# Reshaping a nanobody against a Sphingomonas DUF2604 protein

The surface this nanobody covers is mostly loop: a polar, glycine-rich stretch near the N-terminus, a turn leading into a helix, and a nearby loop bearing a proline and a histidine. It belongs to a DUF2604 domain-containing protein from Sphingomonas.

Target sequence: MSNSDNGHGGQDNKFEVTVSFNGINKPLEVNKNQAVQSVIPRALELFHQSGDTVGLFLGGTELQPHNSVEDSGITPGAVLILRPRQVRGG

Starting nanobody: QVQLVESGGGLVRTGGSLRLSCAASGSIFNIDSAKWYRQAPGLQREWIATIFTGGTTYYASSVEGRFTGSRENEETVYLYLNNLEPEDTAVYYCEVVDGYNFPKYWGQGTQVTVSS

Predicted structure:
């Protein structure tokens, strides 16, 4: 890890994704450094939802809460789906 | 300017324990996540643990059951290393993402050396 990137955040790391819930799409701004666990509440707020029974999915795969947006493979323009957590593969 | 400082490393024998600390020297607005990594000479950096604001913690399989991450406050994070083995020898780094605009900070690391 290079010290030149230490403390770097803000606009260079932000981008827009689409969150889909029950067939309705809304935009959400995310940061590549952000943990998926902190994205989920923001996504729920878009649809006036709350609770902990939903997960966030990319391409059919439930994203791991501990991974960053970047480590999860989320790129600009990605479509993320809010839906009930998978308790088994699925 | 925020600096993270890792400390608590040292030389211990196989089976020993250490507590590593990660402390901020400036204002972090709100921790999004705190992570521990380690790197041995000639190897890629290895993720070990992630600690979230609410205390939820995730571990790599290589250390689960032996290492415990915790958070004291918004400025200090710990990693408890138990049942250490020579293969745990590495420089241990702390990485924090602030929840305000998500800047990422890391320190210079602290050396852990486990002797047989």
């Amino acid at each position: 890890m290079s010290n030149s990137d230490n403390g770097h955040g803000g606009q260079d790391n932000k981008f827009e994704v689409t969150v889909s819930f029950n067939g309705i799409n809304k935009p959400l701004e995310v940061n590549k450094n952000q943990a998926v666990q902190s994205v989920i509440p923001r996504a729920l707020e878009l649809f006036h939802q709350s609770g902990d029974t939903v997960g966030l999915f990319l391409g059919g795969t439930e994203l791991q809460p501990h991974n960053s947006v970047e480590d999860s493979g989320i790129t600009p323009g990605a479509v993320l789906i809010l839906r009930p957590r998978q308790v088994r593969g699925g | 300017q925020v600096q993270l400082v890792e400390s608590g490393g040292g030389l211990v024998r196989t089976g020993g324990s250490l507590r590593l600390s990660c402390a901020a020297s400036g204002s972090i607005f709100n921790i999004d996540s705190a992570k521990w990594y380690r790197q041995a000479p000639g190897l890629q950096r290895e993720w070990i643990a992630t600690i979230f604001t609410g205390g939820t913690t995730y571990y790599a399989s290589s250390v689960e059951g032996r290492f415990t991450g915790s958070r004291e406050n918004e400025e200090t994070v710990y990693l408890y290393l138990n049942n250490l083995e020579p293969e745990d020898t590495a420089v241990y780094y702390c990485e924090v993402v602030d929840g305000y605009n998500f800047p990422k900070y890391w320190g210079q690391g602290t050396q852990v050396t486990v002797s047989s």

However plausible they look, all the structures and binding effects here are computed, and none is measured. Numbering is sequential along each chain, with no antibody scheme.

At the start, the binder's CDR3 and framework Trp106 lie along the target's N-terminal stretch, and CDR3 also meets target Asn31, Asn33 and Gln34. CDR1 reaches the start of the helix, while CDR2 and framework Trp47 gather around target His66. Each round mutates the best design so far, and only improvements carry forward.

## Round 1

In CDR3, Phe102 rests against target Asn31 and Gln34, while Lys104 touches target Asn33 and shares a backbone hydrogen bond with target Gly7. What is the expected outcome of tyrosine in place of Phe102 and arginine in place of Lys104?

Probably unchanged binding, so neither is kept. The old contacts persist, Tyr102 adds a hydrogen bond to target Gln34, and Arg104 forms salt bridges with target Asp5 and Glu70. The arginine also approaches target Lys32, whose like charge may offset these gains.

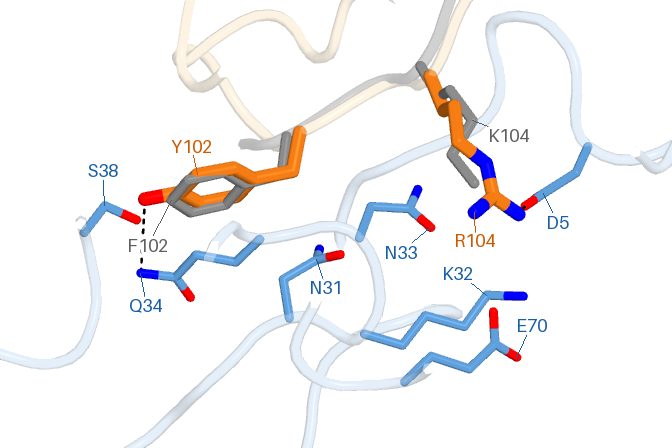
Tyrosine in place of Phe102 and arginine in place of Lys104, with old side chains gray, new ones orange, and target residues including Asp5, Lys32, Gln34 and Glu70 blue. Each close-up shows one of several predicted models, with close polar atoms joined by dashes; the discussion ignores those that don't recur across predictions.

## Round 2

Pro103 in CDR3 lies against target Gly7. Is binding worse or better with leucine in place of Pro103?

Worse, by prediction, and proline stays. The variant cannot be placed reliably on the target. Proline restricts the backbone, so it may hold its neighbors in position for their backbone hydrogen bonds.

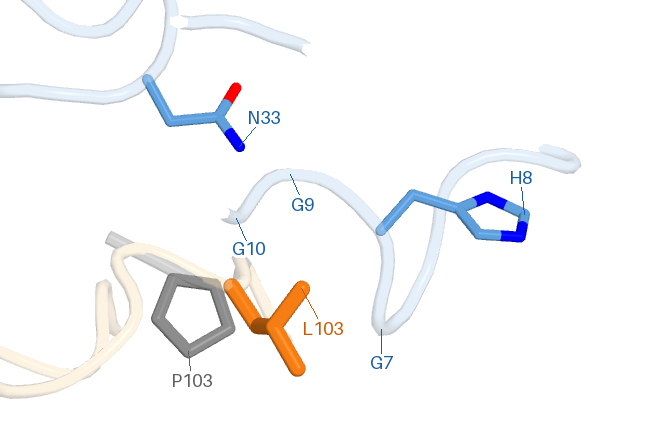
Leucine in place of Pro103, with target Gly7, His8 and Asn33.

## Round 3

Phe52 in CDR2 touches target Ala35, Gln37, Pro65 and His66. Is it true that valine in place of Phe52 would impair recognition?

Not true: predicted recognition improves, and this becomes the best design so far. Val52 touches only target Gln37, but binder Lys35 gains a salt bridge with target Asp71. Removing the bulky ring may let the surrounding surfaces settle together more comfortably.

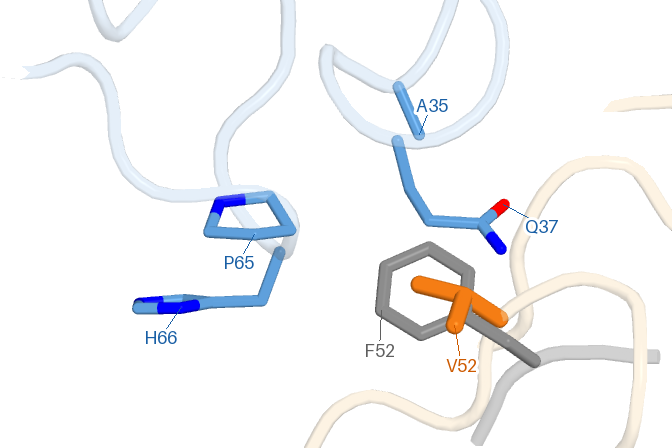
Valine in place of Phe52, with target Ala35, Gln37, Pro65 and His66.

## Round 4

In CDR3, Phe102 covers target Asn31 and Gln34, and Pro103 meets target Gly7. Do methionine in place of Phe102 and leucine in place of Pro103 make a stronger binder?

No, a far weaker one is predicted, with no dependable binding arrangement, and both are dropped. The leucine is already unfavorable alone. Losing the flat ring may add to the cost, though methionine is not tested separately.

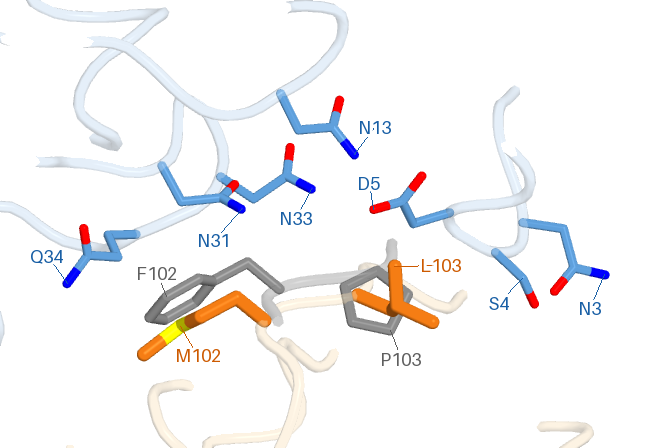
Methionine in place of Phe102 and leucine in place of Pro103, with target Asn31, Asn33 and Gln34.

## Round 5

Thr56 in CDR2 has no lasting contact with the target. Does phenylalanine in place of Thr56 do anything to binding at all?

Not really: the computed effect is neutral, and threonine stays. The ring only grazes target Gln37, probably burying too little surface to matter.

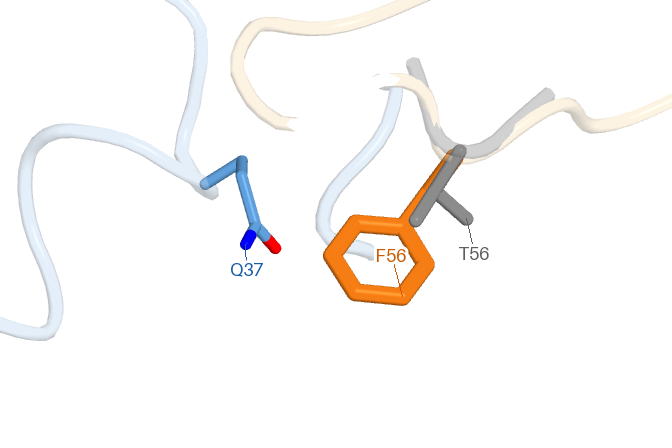
Phenylalanine in place of Thr56, with target Gln37.

## Round 6

Asp32 in CDR1 forms hydrogen bonds with target Ser38 and the backbone of target Ala35. With glutamate in place of Asp32, would the nanobody lose grip?

Yes, its modelled grip loosens, so aspartate stays. Glutamate makes the same hydrogen bonds, so the contacts do not explain the loss. Its longer side chain may be costlier to hold still.

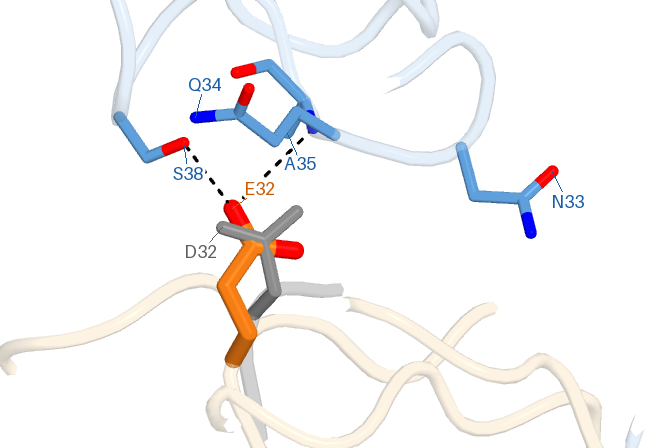
Glutamate in place of Asp32, with target Ala35 and Ser38.

## Round 7

Within CDR3, Val97 leans on target Asn33, and Phe102 on target Asn31 and Gln34. What should be expected from serine in place of Val97 and serine in place of Phe102?

Greatly diminished binding is predicted, and neither is kept. No reliable complex emerges. Small polar side chains probably cannot supply the surface these target amides rest against, although the two effects cannot be separated.

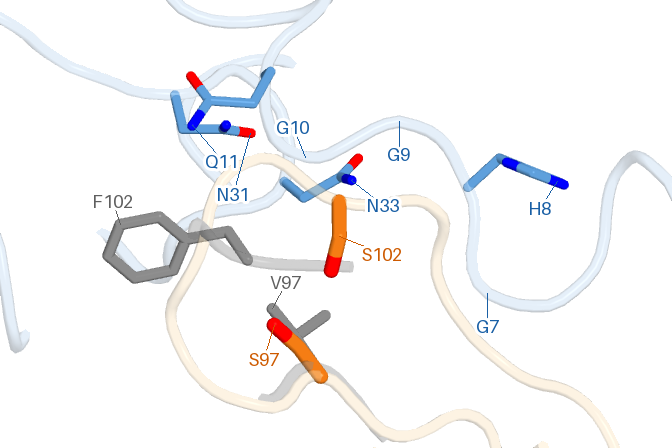
Serine in place of both Val97 and Phe102, overlaid on the earlier design's pose, with target Asn31 and Asn33.

## Round 8

In CDR2, Val52 sits against target Gln37, which Thr53 only brushes. Is binding worse or better with arginine in place of Val52 and histidine in place of Thr53?

Far worse, as computed, and both are discarded. The new contacts are uncertain. A long, charged arginine may fit poorly where valine outperforms phenylalanine, but the histidine could also be responsible.

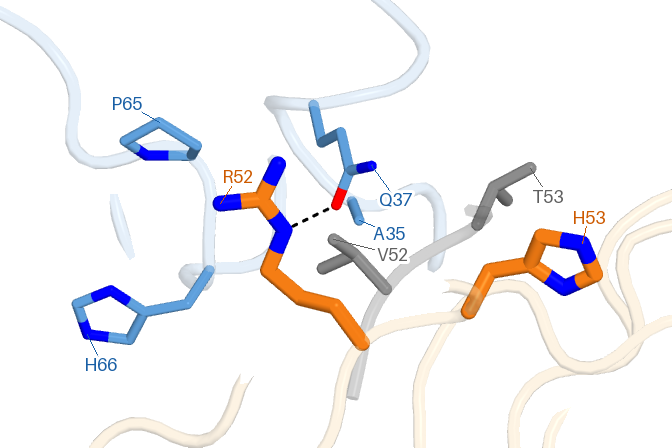
Arginine in place of Val52 and histidine in place of Thr53, with target Ala35, Gln37, Pro65 and His66.

## Round 9

Tyr58 in CDR2 lies against target Pro65 and His66, and Val97 in CDR3 against target Asn33. Serine in place of Tyr58 with asparagine in place of Val97 would impair recognition: true or false?

True. Predicted recognition falls sharply, with no trustworthy placement, and the pair is dropped. Both mutations trade packing surface for small polar groups, plausibly weakening two patches at once.

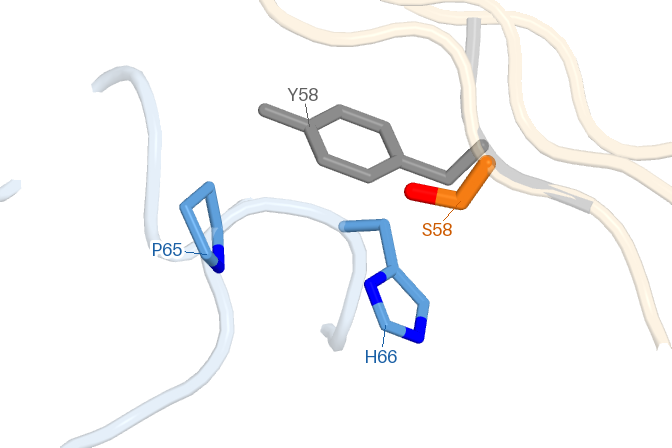
Serine in place of Tyr58, overlaid on the earlier design's pose, with target Pro65 and His66.

## Round 10

Asn101 in CDR3 now only skims target Gly10, Gln11 and Asn31. Does glycine in place of Asn101 make a stronger binder?

No, it is predicted to bind about as well, and asparagine stays. Gly101 forms a hydrogen bond to target Asn31 through its own backbone, suggesting that the side chain matters little here.

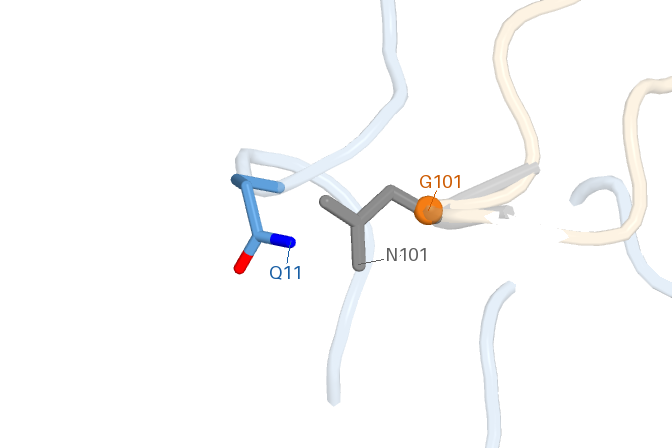
Glycine in place of Asn101, with target Gln11.

## Round 11

The ring of Tyr58 in CDR2 spans target Pro65 and His66. Does aspartate in place of Tyr58 affect binding at all?

Yes, it weakens predicted binding, and tyrosine stays. Asp58 touches target His66 and forms a hydrogen bond with it, and the backbone of binder Gly54 gains one to target Gln37. However, position 58 loses target Pro65, and binder Trp47 loses target His66. Aromatic packing on this loop seems worth more than the added hydrogen bonds.

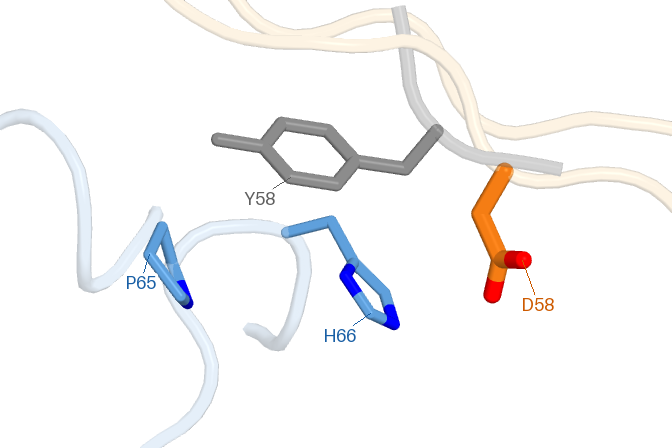
Aspartate in place of Tyr58, with target Pro65 and His66.

## Round 12

In CDR2, Thr53 scarcely reaches target Gln37, and Thr56 has no consistent partner. With arginine in place of Thr53 and phenylalanine in place of Thr56, would the nanobody lose grip?

No, its predicted grip tightens, and both join Val52 in the best design so far. Phe56 settles against target Gln37 and Asp52, while Arg53 makes no stable target contact. Binder Val52 now also touches target Ser38, binder Tyr58 reaches target Gln37, and binder Lys35 forms a hydrogen bond to the backbone of target His66. Binder Asp32 loses its bond to target Ala35.

Since Phe56 alone is neutral, the arginine may act indirectly, perhaps by shifting the loop. Whether it would help alone is untested.

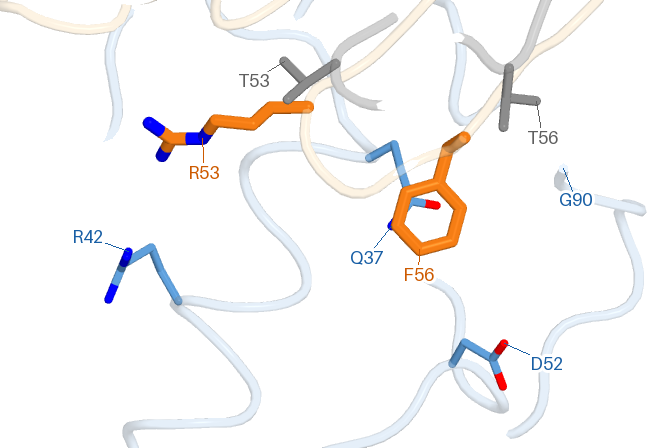
Arginine in place of Thr53 and phenylalanine in place of Thr56, with target Gln37, Arg42 and Asp52.

## Round 13

Lys35 in CDR1 forms a hydrogen bond to the backbone of target His66. What is the expected outcome of tryptophan in place of Lys35?

Probably improved binding, and the mutation carries forward on that prediction. Trp35 keeps the hydrogen bond and adds packing against target Ala35 and Ser68. The indole likely suits this spot because it combines a hydrogen bond donor with a broad face that small target side chains leave room for.

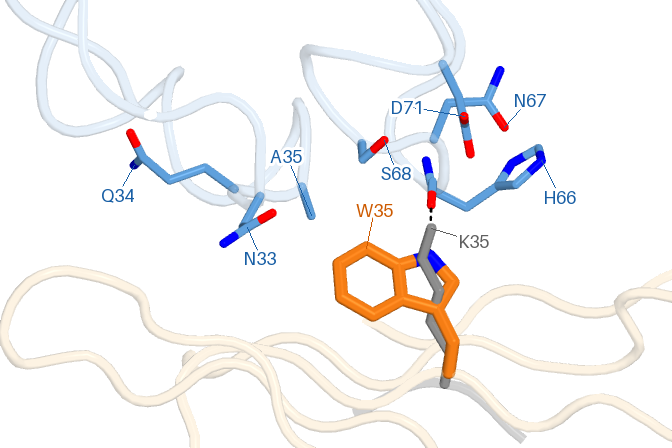
Tryptophan in place of Lys35, with target Ala35, His66, Ser68 and Asp71.

## Round 14

Phe56 in CDR2 rests on target Gln37, and Tyr105 in CDR3 on target Asn6 and Gly7. Is binding worse or better with serine in place of Phe56 and glutamine in place of Tyr105?

Much worse, by prediction, so both rings stay. The variant finds no convincing position on the target. Lost aromatic packing is a likely cause, but each mutation's share is unknown.

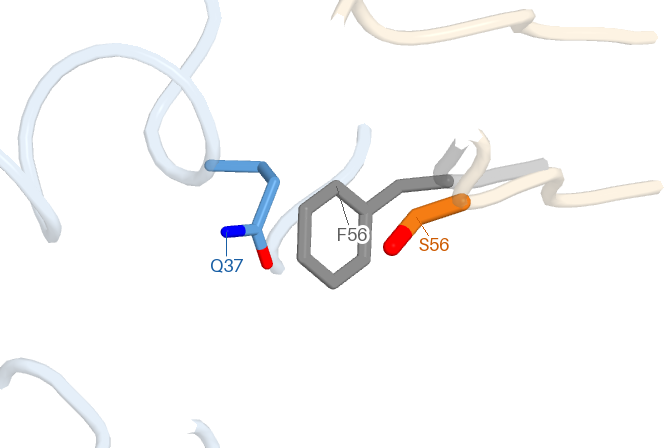
Serine in place of Phe56, overlaid on the earlier design's pose, with target Gln37.

## Round 15

Val52 in CDR2 touches target Gln37 and Ser38, while Lys104 in CDR3 lies along target Asn33 and pairs backbones with target Gly7. Is it true that asparagine in place of Val52 and threonine in place of Lys104 would impair recognition?

True, predicted recognition suffers severely, and neither is kept. No contacts can be assigned reliably. Asparagine may spoil a nonpolar fit, or the short, branched threonine may fail to replace lysine's long chain.

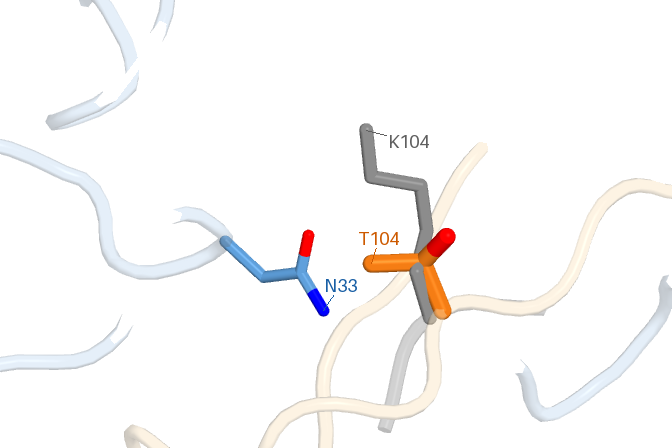
Threonine in place of Lys104, overlaid on the earlier design's pose, with target Asn33.

## Round 16

Tyr105 in CDR3 covers target Asn6 and Gly7. Is the variant with aspartate in place of Tyr105 a stronger binder?

No, it is predicted to be far weaker, with no well-defined complex, and tyrosine stays. Aspartate removes a flat surface for the target's N-terminal stretch to lie on, and its charge may repel target Asp5.

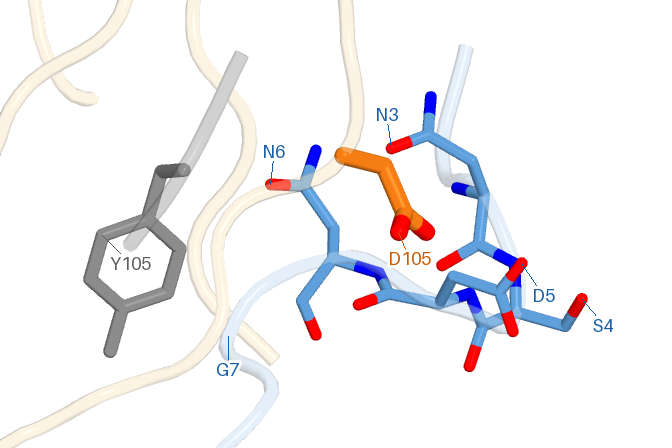
Aspartate in place of Tyr105, overlaid on the earlier design's pose, with target Asp5, Asn6 and Gly7.

## What this target wants

The best design overall carries tryptophan in place of Lys35, valine in place of Phe52, arginine in place of Thr53 and phenylalanine in place of Thr56. Its predicted binding is far better than the starting nanobody's, and its interface is modelled with confidence.

Final nanobody: QVQLVESGGGLVRTGGSLRLSCAASGSIFNIDSAWWYRQAPGLQREWIATIVRGGFTYYASSVEGRFTGSRENEETVYLYLNNLEPEDTAVYYCEVVDGYNFPKYWGQGTQVTVSS

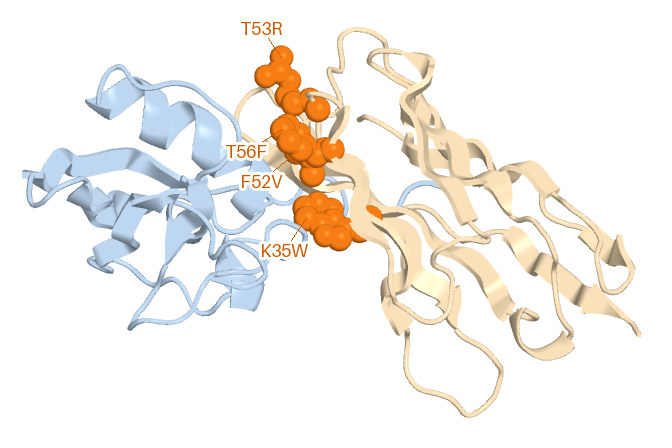
The whole final complex, with the target pale blue, the binder pale orange and side chains that differ from the start as orange spheres.

Around the target's helix and His66 loop, the predictions favor a binder with tryptophan at 35, compact valine at 52 and a tyrosine ring at 58, alongside the unchanged Trp47 and Thr50. They prefer aspartate to glutamate at 32, and reward Phe56 when Arg53 accompanies it.

Along the target's N-terminal stretch and Asn33 turn, they favor preserving CDR3 and its backbone hydrogen bonds, most clearly the binder's Pro103 and Tyr105. Paired mutations also suggest keeping nonpolar Val97, an aromatic ring at 102 and a long basic side chain at 104, while position 101 tolerates glycine.

Above all, the predictions argue against trading packing side chains for small polar or acidic ones. Although this target surface is largely polar, extra hydrogen bonds and salt bridges do not by themselves ensure better predicted binding, and well-fitted rings and nonpolar groups appear to count for more.